# A nanobody on the helical face of a Ruminococcus protein

The surface this nanobody covers is mostly helical, with exposed hydrophobic side chains and backbone groups bordered by charged residues. It belongs to a C_GCAxxG_C_C family protein from Ruminococcus. All structures and binding effects here are computed, so experiments might tell a different story.

Target sequence: MKENAIKAAEYHKSGLSCSASVLSAFRNEISLDEKQAVLTAMPMAGGRMTKCGAVLAAEYVIRNKYPDDIAEKKVNDFEKKFISMNKSVICRELKGTGTGKVLRSCRGCVMDSAEILSEIIQDNNV

Starting nanobody: QVQLVESGGGLVQPGRSLRLSCAASGYPISLYLVAWYRQAPGKQRELVASINRLGNTYYADSVKGRFTISRDNGKNTVYLQMNSLKPEDTAVYYCNVKVLNYWGQGTQVTVSS

Numbering runs sequentially along each chain, without an antibody scheme. Initially, the binder's CDR1 loop lies against the target's Gln36 to Pro43, CDR2 spans target Ile30 to Asp68, and CDR3 reaches target Leu56 and Tyr60. Every mutation is in the binder, and each mutant is compared with the baseline, the best design so far.

## CDR3 and the patch around target Tyr60

Changing arginine 53 to isoleucine, valine 99 to isoleucine and asparagine 101 to aspartate is predicted to boost binding. In CDR2, Arg53 hydrogen-bonds to the backbone of target Ile30 and Ser31. Ile53 instead nestles among target Ile30, Leu32, Tyr60 and Asn64, bonding to Asn64 through its own backbone. In CDR3, Ile99 keeps valine's contacts with target Leu56, Glu59 and Tyr60 and adds Met44, while position 101 makes no lasting contact. Better hydrophobic packing is a plausible cause, though no mutation is isolated. This mutant becomes the baseline.

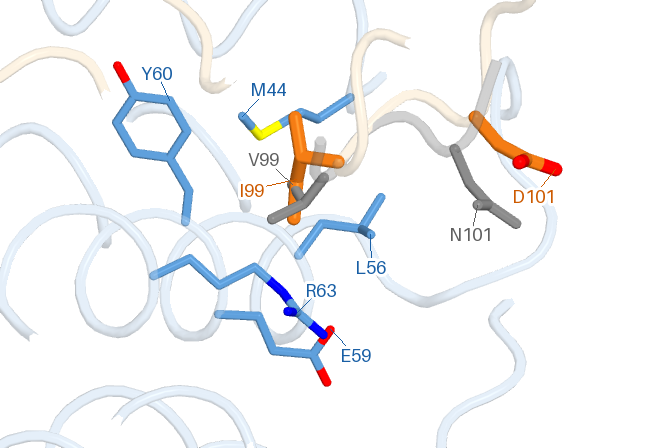
Valine 99 to isoleucine and asparagine 101 to aspartate near target Met44, Leu56 and Tyr60, with old side chains gray, new ones orange and target residues blue. Only one of the repeated predictions is pictured each time, with dashes for its possible hydrogen bonds; the text goes by what most predictions agree on, which may be fewer bonds.

With proline 28 to tyrosine, leucine 33 to asparagine and isoleucine 99 to serine, predicted affinity is much lower. No reliable pose emerges, so only the old contacts offer clues. Pro28 rests on target Leu39, Leu33 grazes target Arg63 and Asn64, and small, polar serine probably cannot cover Ile99's largely hydrophobic patch.

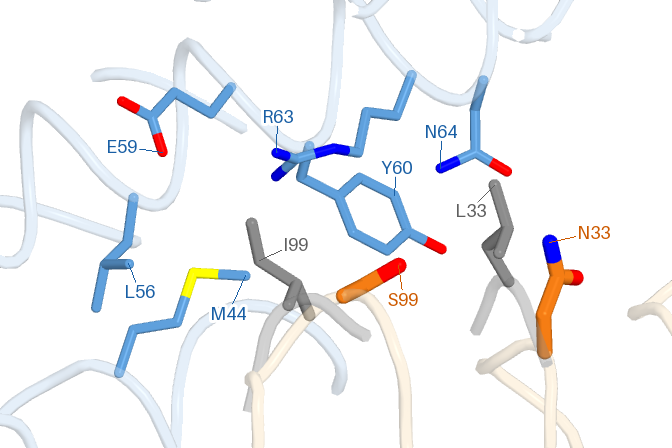
Isoleucine 99 to serine and leucine 33 to asparagine, with target Leu56, Tyr60, Arg63 and Asn64.

Mutating tyrosine 58 to histidine and isoleucine 99 to histidine is expected to reduce affinity. In CDR2, His58 still lies against target Asp68, as tyrosine does. His99 retains target Tyr60 but loses Met44, Leu56 and Glu59, suggesting that a polar ring suits this patch poorly.

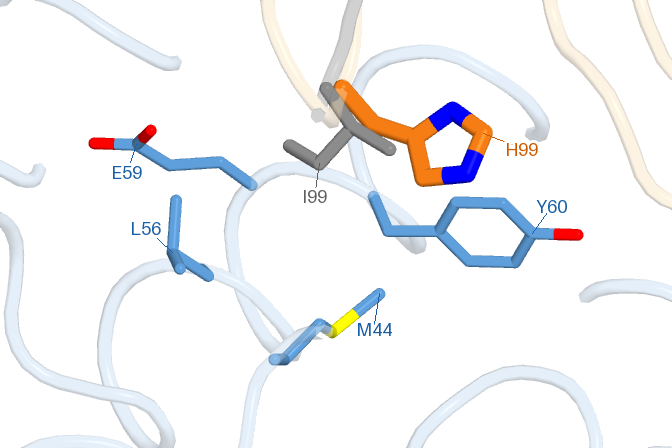
Isoleucine 99 to histidine beside target Met44, Leu56, Glu59 and Tyr60.

The pair tyrosine 58 to phenylalanine and isoleucine 99 to phenylalanine is predicted to weaken binding greatly. The complex cannot be modelled with confidence. Phe58 removes a hydroxyl near target Asp68, and Phe99 replaces a branched chain with a rigid ring, so shape may matter as well as hydrophobicity.

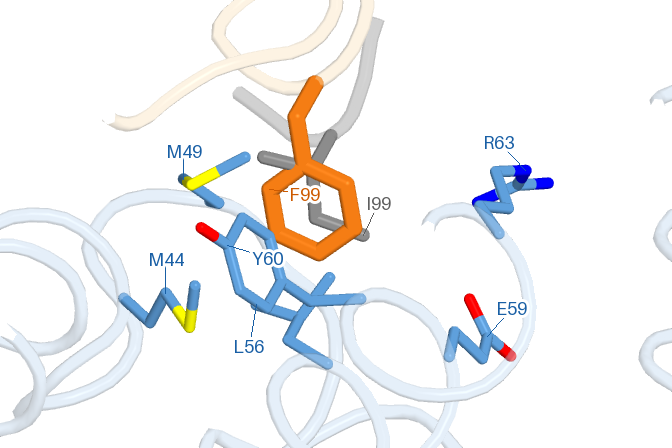
Isoleucine 99 to phenylalanine among target Met44, Met49, Leu56 and Tyr60.

## The flanks around target Asn64 and Leu39

Serine 50 to glycine with asparagine 52 to arginine is predicted to diminish binding sharply. Ser50 only brushes target Asp68, but Asn52 sits against target Asn64 and hydrogen-bonds to its backbone. Arginine may be too long for that bond and brings positive charge near target Arg63, though no dependable pose is available to check this.

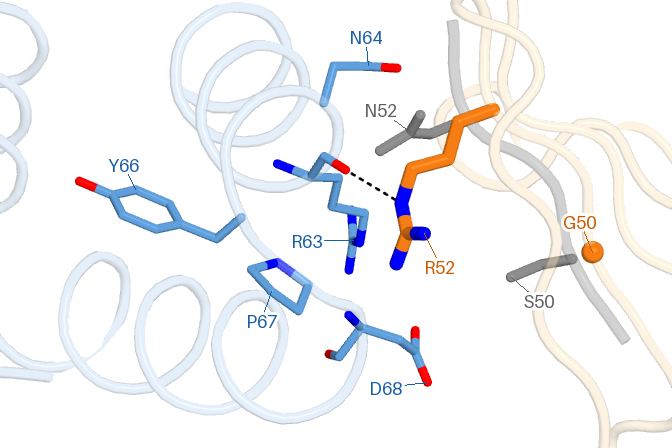
Asparagine 52 to arginine and serine 50 to glycine near target Arg63, Asn64 and Asp68.

Predicted affinity is far lower for leucine 31 to alanine plus leucine 100 to methionine. The binder's placement becomes uncertain. In the baseline, Leu31 covers target Gln36 and Leu39, and its backbone bonds to target Tyr60. Alanine could keep the bond but little of the packing, while flexible methionine may fit target Pro43 less snugly than Leu100.

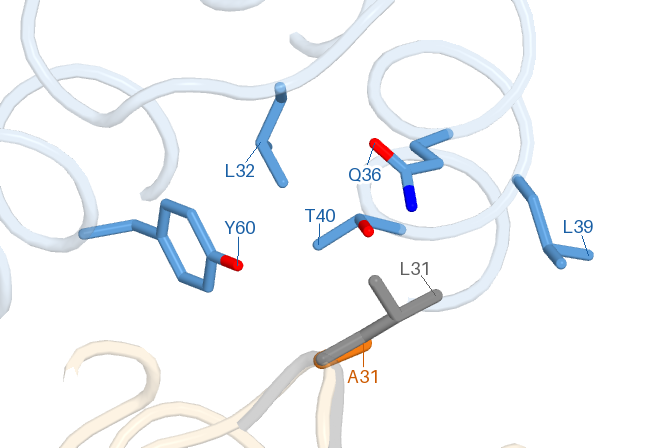
Leucine 31 to alanine, laid onto the baseline pose, with target Gln36, Leu39 and Tyr60.

Together, tyrosine 27 to phenylalanine, serine 50 to methionine and tyrosine 58 to phenylalanine are expected to reduce affinity substantially. Tyr27 lies along target Leu39, Met42 and Pro43, while the other two positions face target Asp68. Making that acid's neighbours less polar could be costly, but without a trustworthy pose the cause stays open.

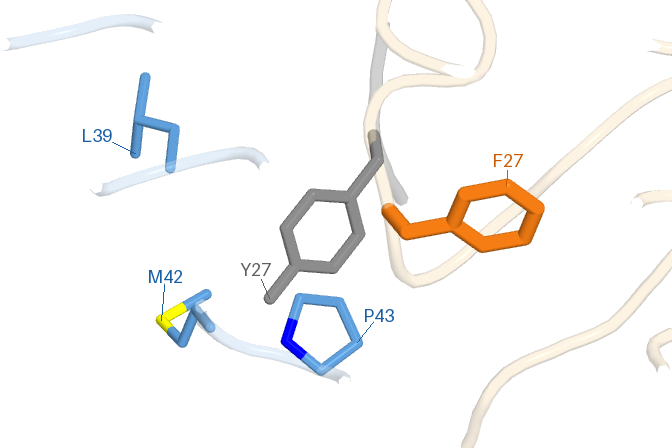
Tyrosine 27 to phenylalanine beside target Leu39, Met42 and Pro43.

Changing leucine 54 to glutamine and lysine 98 to proline is predicted to strengthen binding. Leu54 makes only glancing contact with the target, whereas Gln54 hydrogen-bonds to the backbone of target Asn64. Lys98 puts a positive charge against the target's positive Arg63, and proline removes both charge and contact. Binder Asn52 also gains a bond to that arginine's backbone, although Ile99 loses target Met44. New hydrogen bonds and reduced repulsion may both contribute, and this mutant is the new baseline.

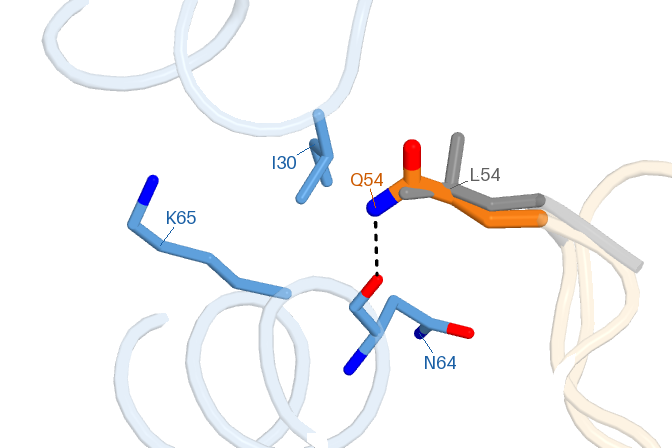
Leucine 54 to glutamine near target Ile30, Asn64 and Lys65.

## CDR1 and the helix bearing target Thr40

The combination of leucine 31 to glutamine, tyrosine 58 to phenylalanine and leucine 100 to isoleucine is predicted to weaken binding severely. It yields no credible pose. Glutamine puts an amide where leucine meets target Gln36, Leu39 and Thr40, and isoleucine shifts the branch point beside target Pro43. Phe58 has appeared only in unfavorable mutants, but never alone.

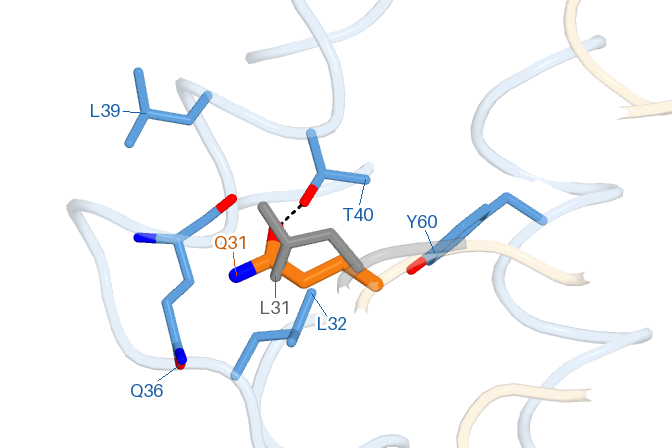
Leucine 31 to glutamine among target Gln36, Leu39, Thr40 and Tyr60.

For tyrosine 32 to glutamate, asparagine 52 to tyrosine and tyrosine 58 to histidine, predicted affinity is again much lower. The model finds no convincing arrangement. Tyr32 leans on target Thr40 and hydrogen-bonds to its backbone, a role a shorter, charged side chain is unlikely to fill. Tyr52 may be too bulky for asparagine's place beside target Arg63 and Asn64.

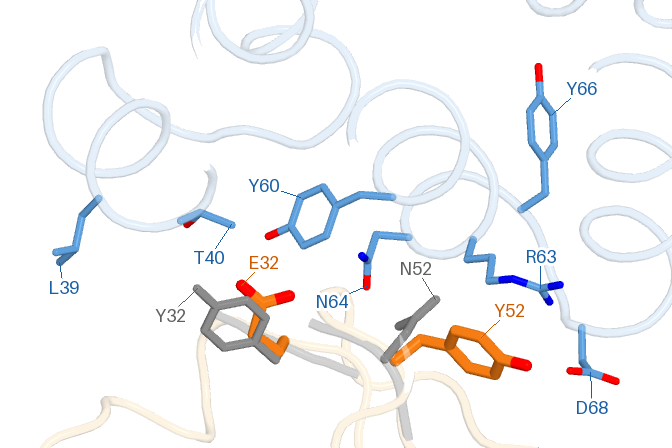
Asparagine 52 to tyrosine and tyrosine 32 to glutamate, laid onto the baseline pose, with target Thr40, Arg63 and Asn64.

Tyrosine 32 to serine with tyrosine 58 to asparagine is expected to reduce affinity markedly, leaving the pose unresolved. Both replacements can hydrogen-bond, but they probably lack the reach and flat surface that the rings offer target Thr40 and Asp68.

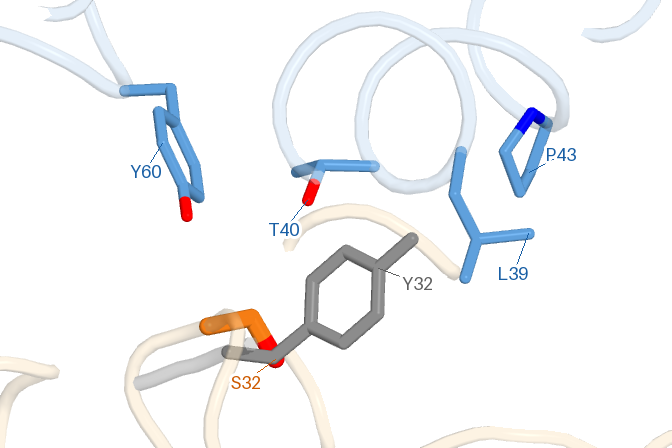
Tyrosine 32 to serine, laid onto the baseline pose, with target Thr40 and Tyr60.

Mutating tyrosine 27 to isoleucine, glutamine 54 to tryptophan and tyrosine 58 to arginine is predicted to diminish binding greatly. Ile27 keeps target Pro43 but loses Leu39, and Arg58 forms a salt bridge with target Asp68. Trp54 touches target Ile30 at the expense of the bond to Asn64, while binder Asn52 loses target Arg63 and Asn64. The salt bridge apparently cannot offset these losses.

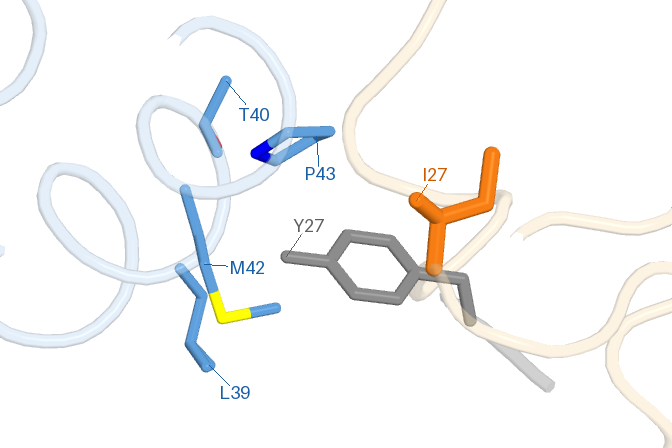
Tyrosine 27 to isoleucine beside target Leu39, Met42 and Pro43.

With tyrosine 27 to valine and isoleucine 29 to leucine, predicted affinity is higher. Val27 gives up tyrosine's contacts with target Leu39 and Pro43, including a hydrogen bond, and position 29 has no steady partner before or after. The contacts do not explain the gain, but they suggest Tyr27 is dispensable and shift suspicion in the previous mutant toward CDR2. Both mutations join the baseline.

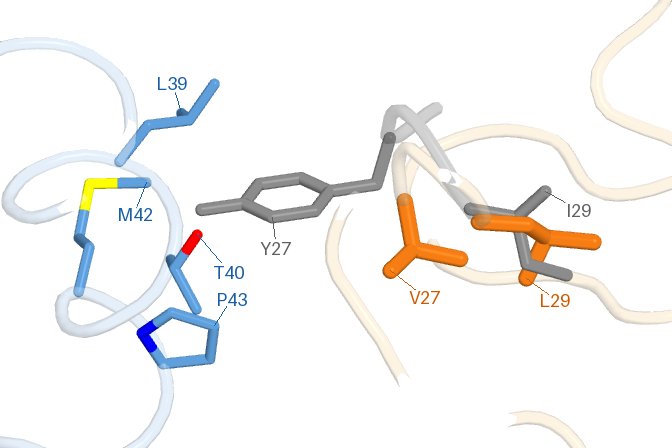
Tyrosine 27 to valine and isoleucine 29 to leucine near target Leu39 and Pro43.

Tyrosine 32 to tryptophan plus tyrosine 58 to threonine is predicted to weaken binding considerably. No pose is well supported. Tryptophan lacks tyrosine's hydroxyl and may crowd target Thr40 and Tyr60, while threonine may fall short of target Asp68.

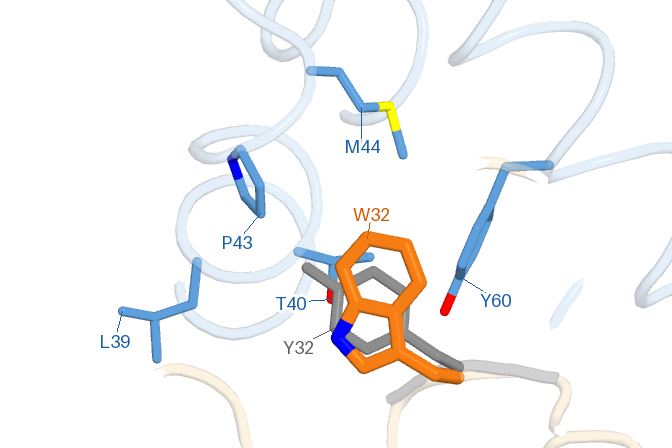
Tyrosine 32 to tryptophan among target Thr40, Pro43 and Tyr60.

## The surface from target Ile30 to Met49

Changing isoleucine 53 to leucine, aspartate 101 to tyrosine and tyrosine 102 to tryptophan is expected to reduce affinity steeply. In CDR3, Tyr101 and Trp102 turn faint contacts with target Met49 and Pro43 into firmer ones. Leu53 keeps target Asn64 but trades Ile30 and Leu32 for Tyr60, which binder Tyr32 no longer touches. Added contact at the edge may not repay a disturbed center.

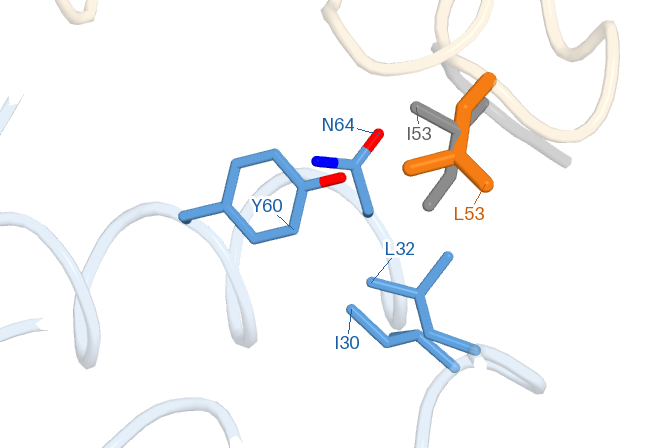
Isoleucine 53 to leucine among target Ile30, Leu32, Tyr60 and Asn64.

Predicted affinity is far lower with glutamine 54 to serine and isoleucine 99 to tryptophan. Ser54 preserves the bond to the backbone of target Asn64. Ile99 by now touches only target Leu56, and Trp99 adds Met44, Met49, Glu59 and Tyr60. Binder Asn56 gains target Pro67, but Tyr32 again loses target Tyr60. The large ring may displace its neighbours, so a broader footprint need not mean a better fit.

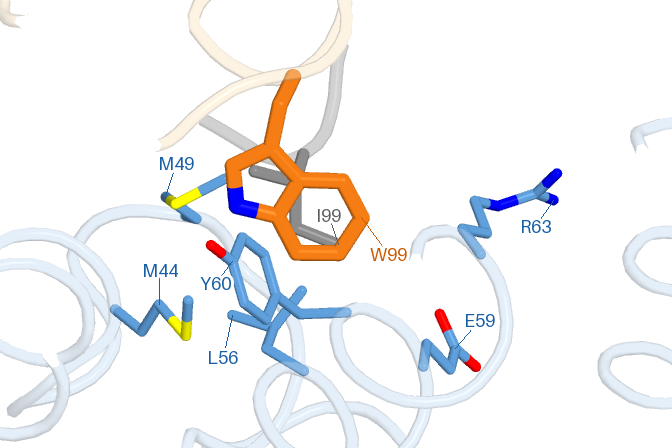
Isoleucine 99 to tryptophan among target Met44, Met49, Leu56 and Tyr60.

## The whole interface

The best design carries Val27, Leu29, Ile53, Gln54, Pro98, Ile99 and Asp101. Its interface is confidently modelled, and its predicted affinity is far higher than at the start.

Final nanobody: QVQLVESGGGLVQPGRSLRLSCAASGVPLSLYLVAWYRQAPGKQRELVASINIQGNTYYADSVKGRFTISRDNGKNTVYLQMNSLKPEDTAVYYCNVPILDYWGQGTQVTVSS

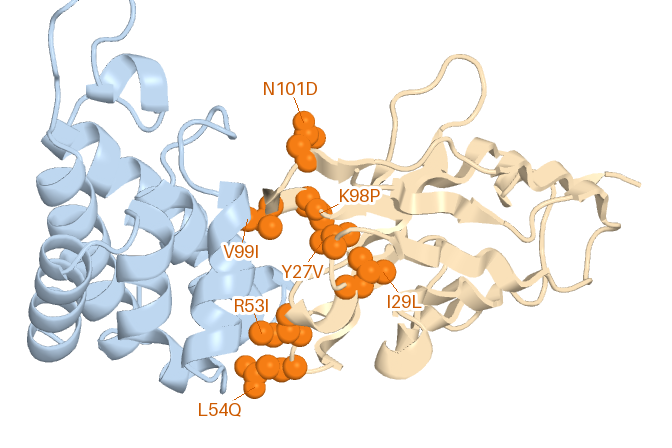
The final complex, with the target pale blue, the binder pale orange and side chains that differ from the start as orange spheres.

Since mutations always come in groups, preferences at single positions remain inferences. The predictions favor branched hydrophobic side chains on the binder: Leu31 against target Gln36 and Leu39, Ile53 against Ile30 and Leu32, Ile99 against Leu56, and Leu100 against Pro43. They favor binder Tyr32 between target Thr40 and Tyr60, binder Tyr58 beside target Asp68, and amides at binder positions 52 and 54 that bond to the backbone of target Arg63 and Asn64. They argue against positive charge near target Arg63, bulky residues at binder positions 52 and 54, polar or aromatic residues at 99, and replacing either Tyr32 or Tyr58.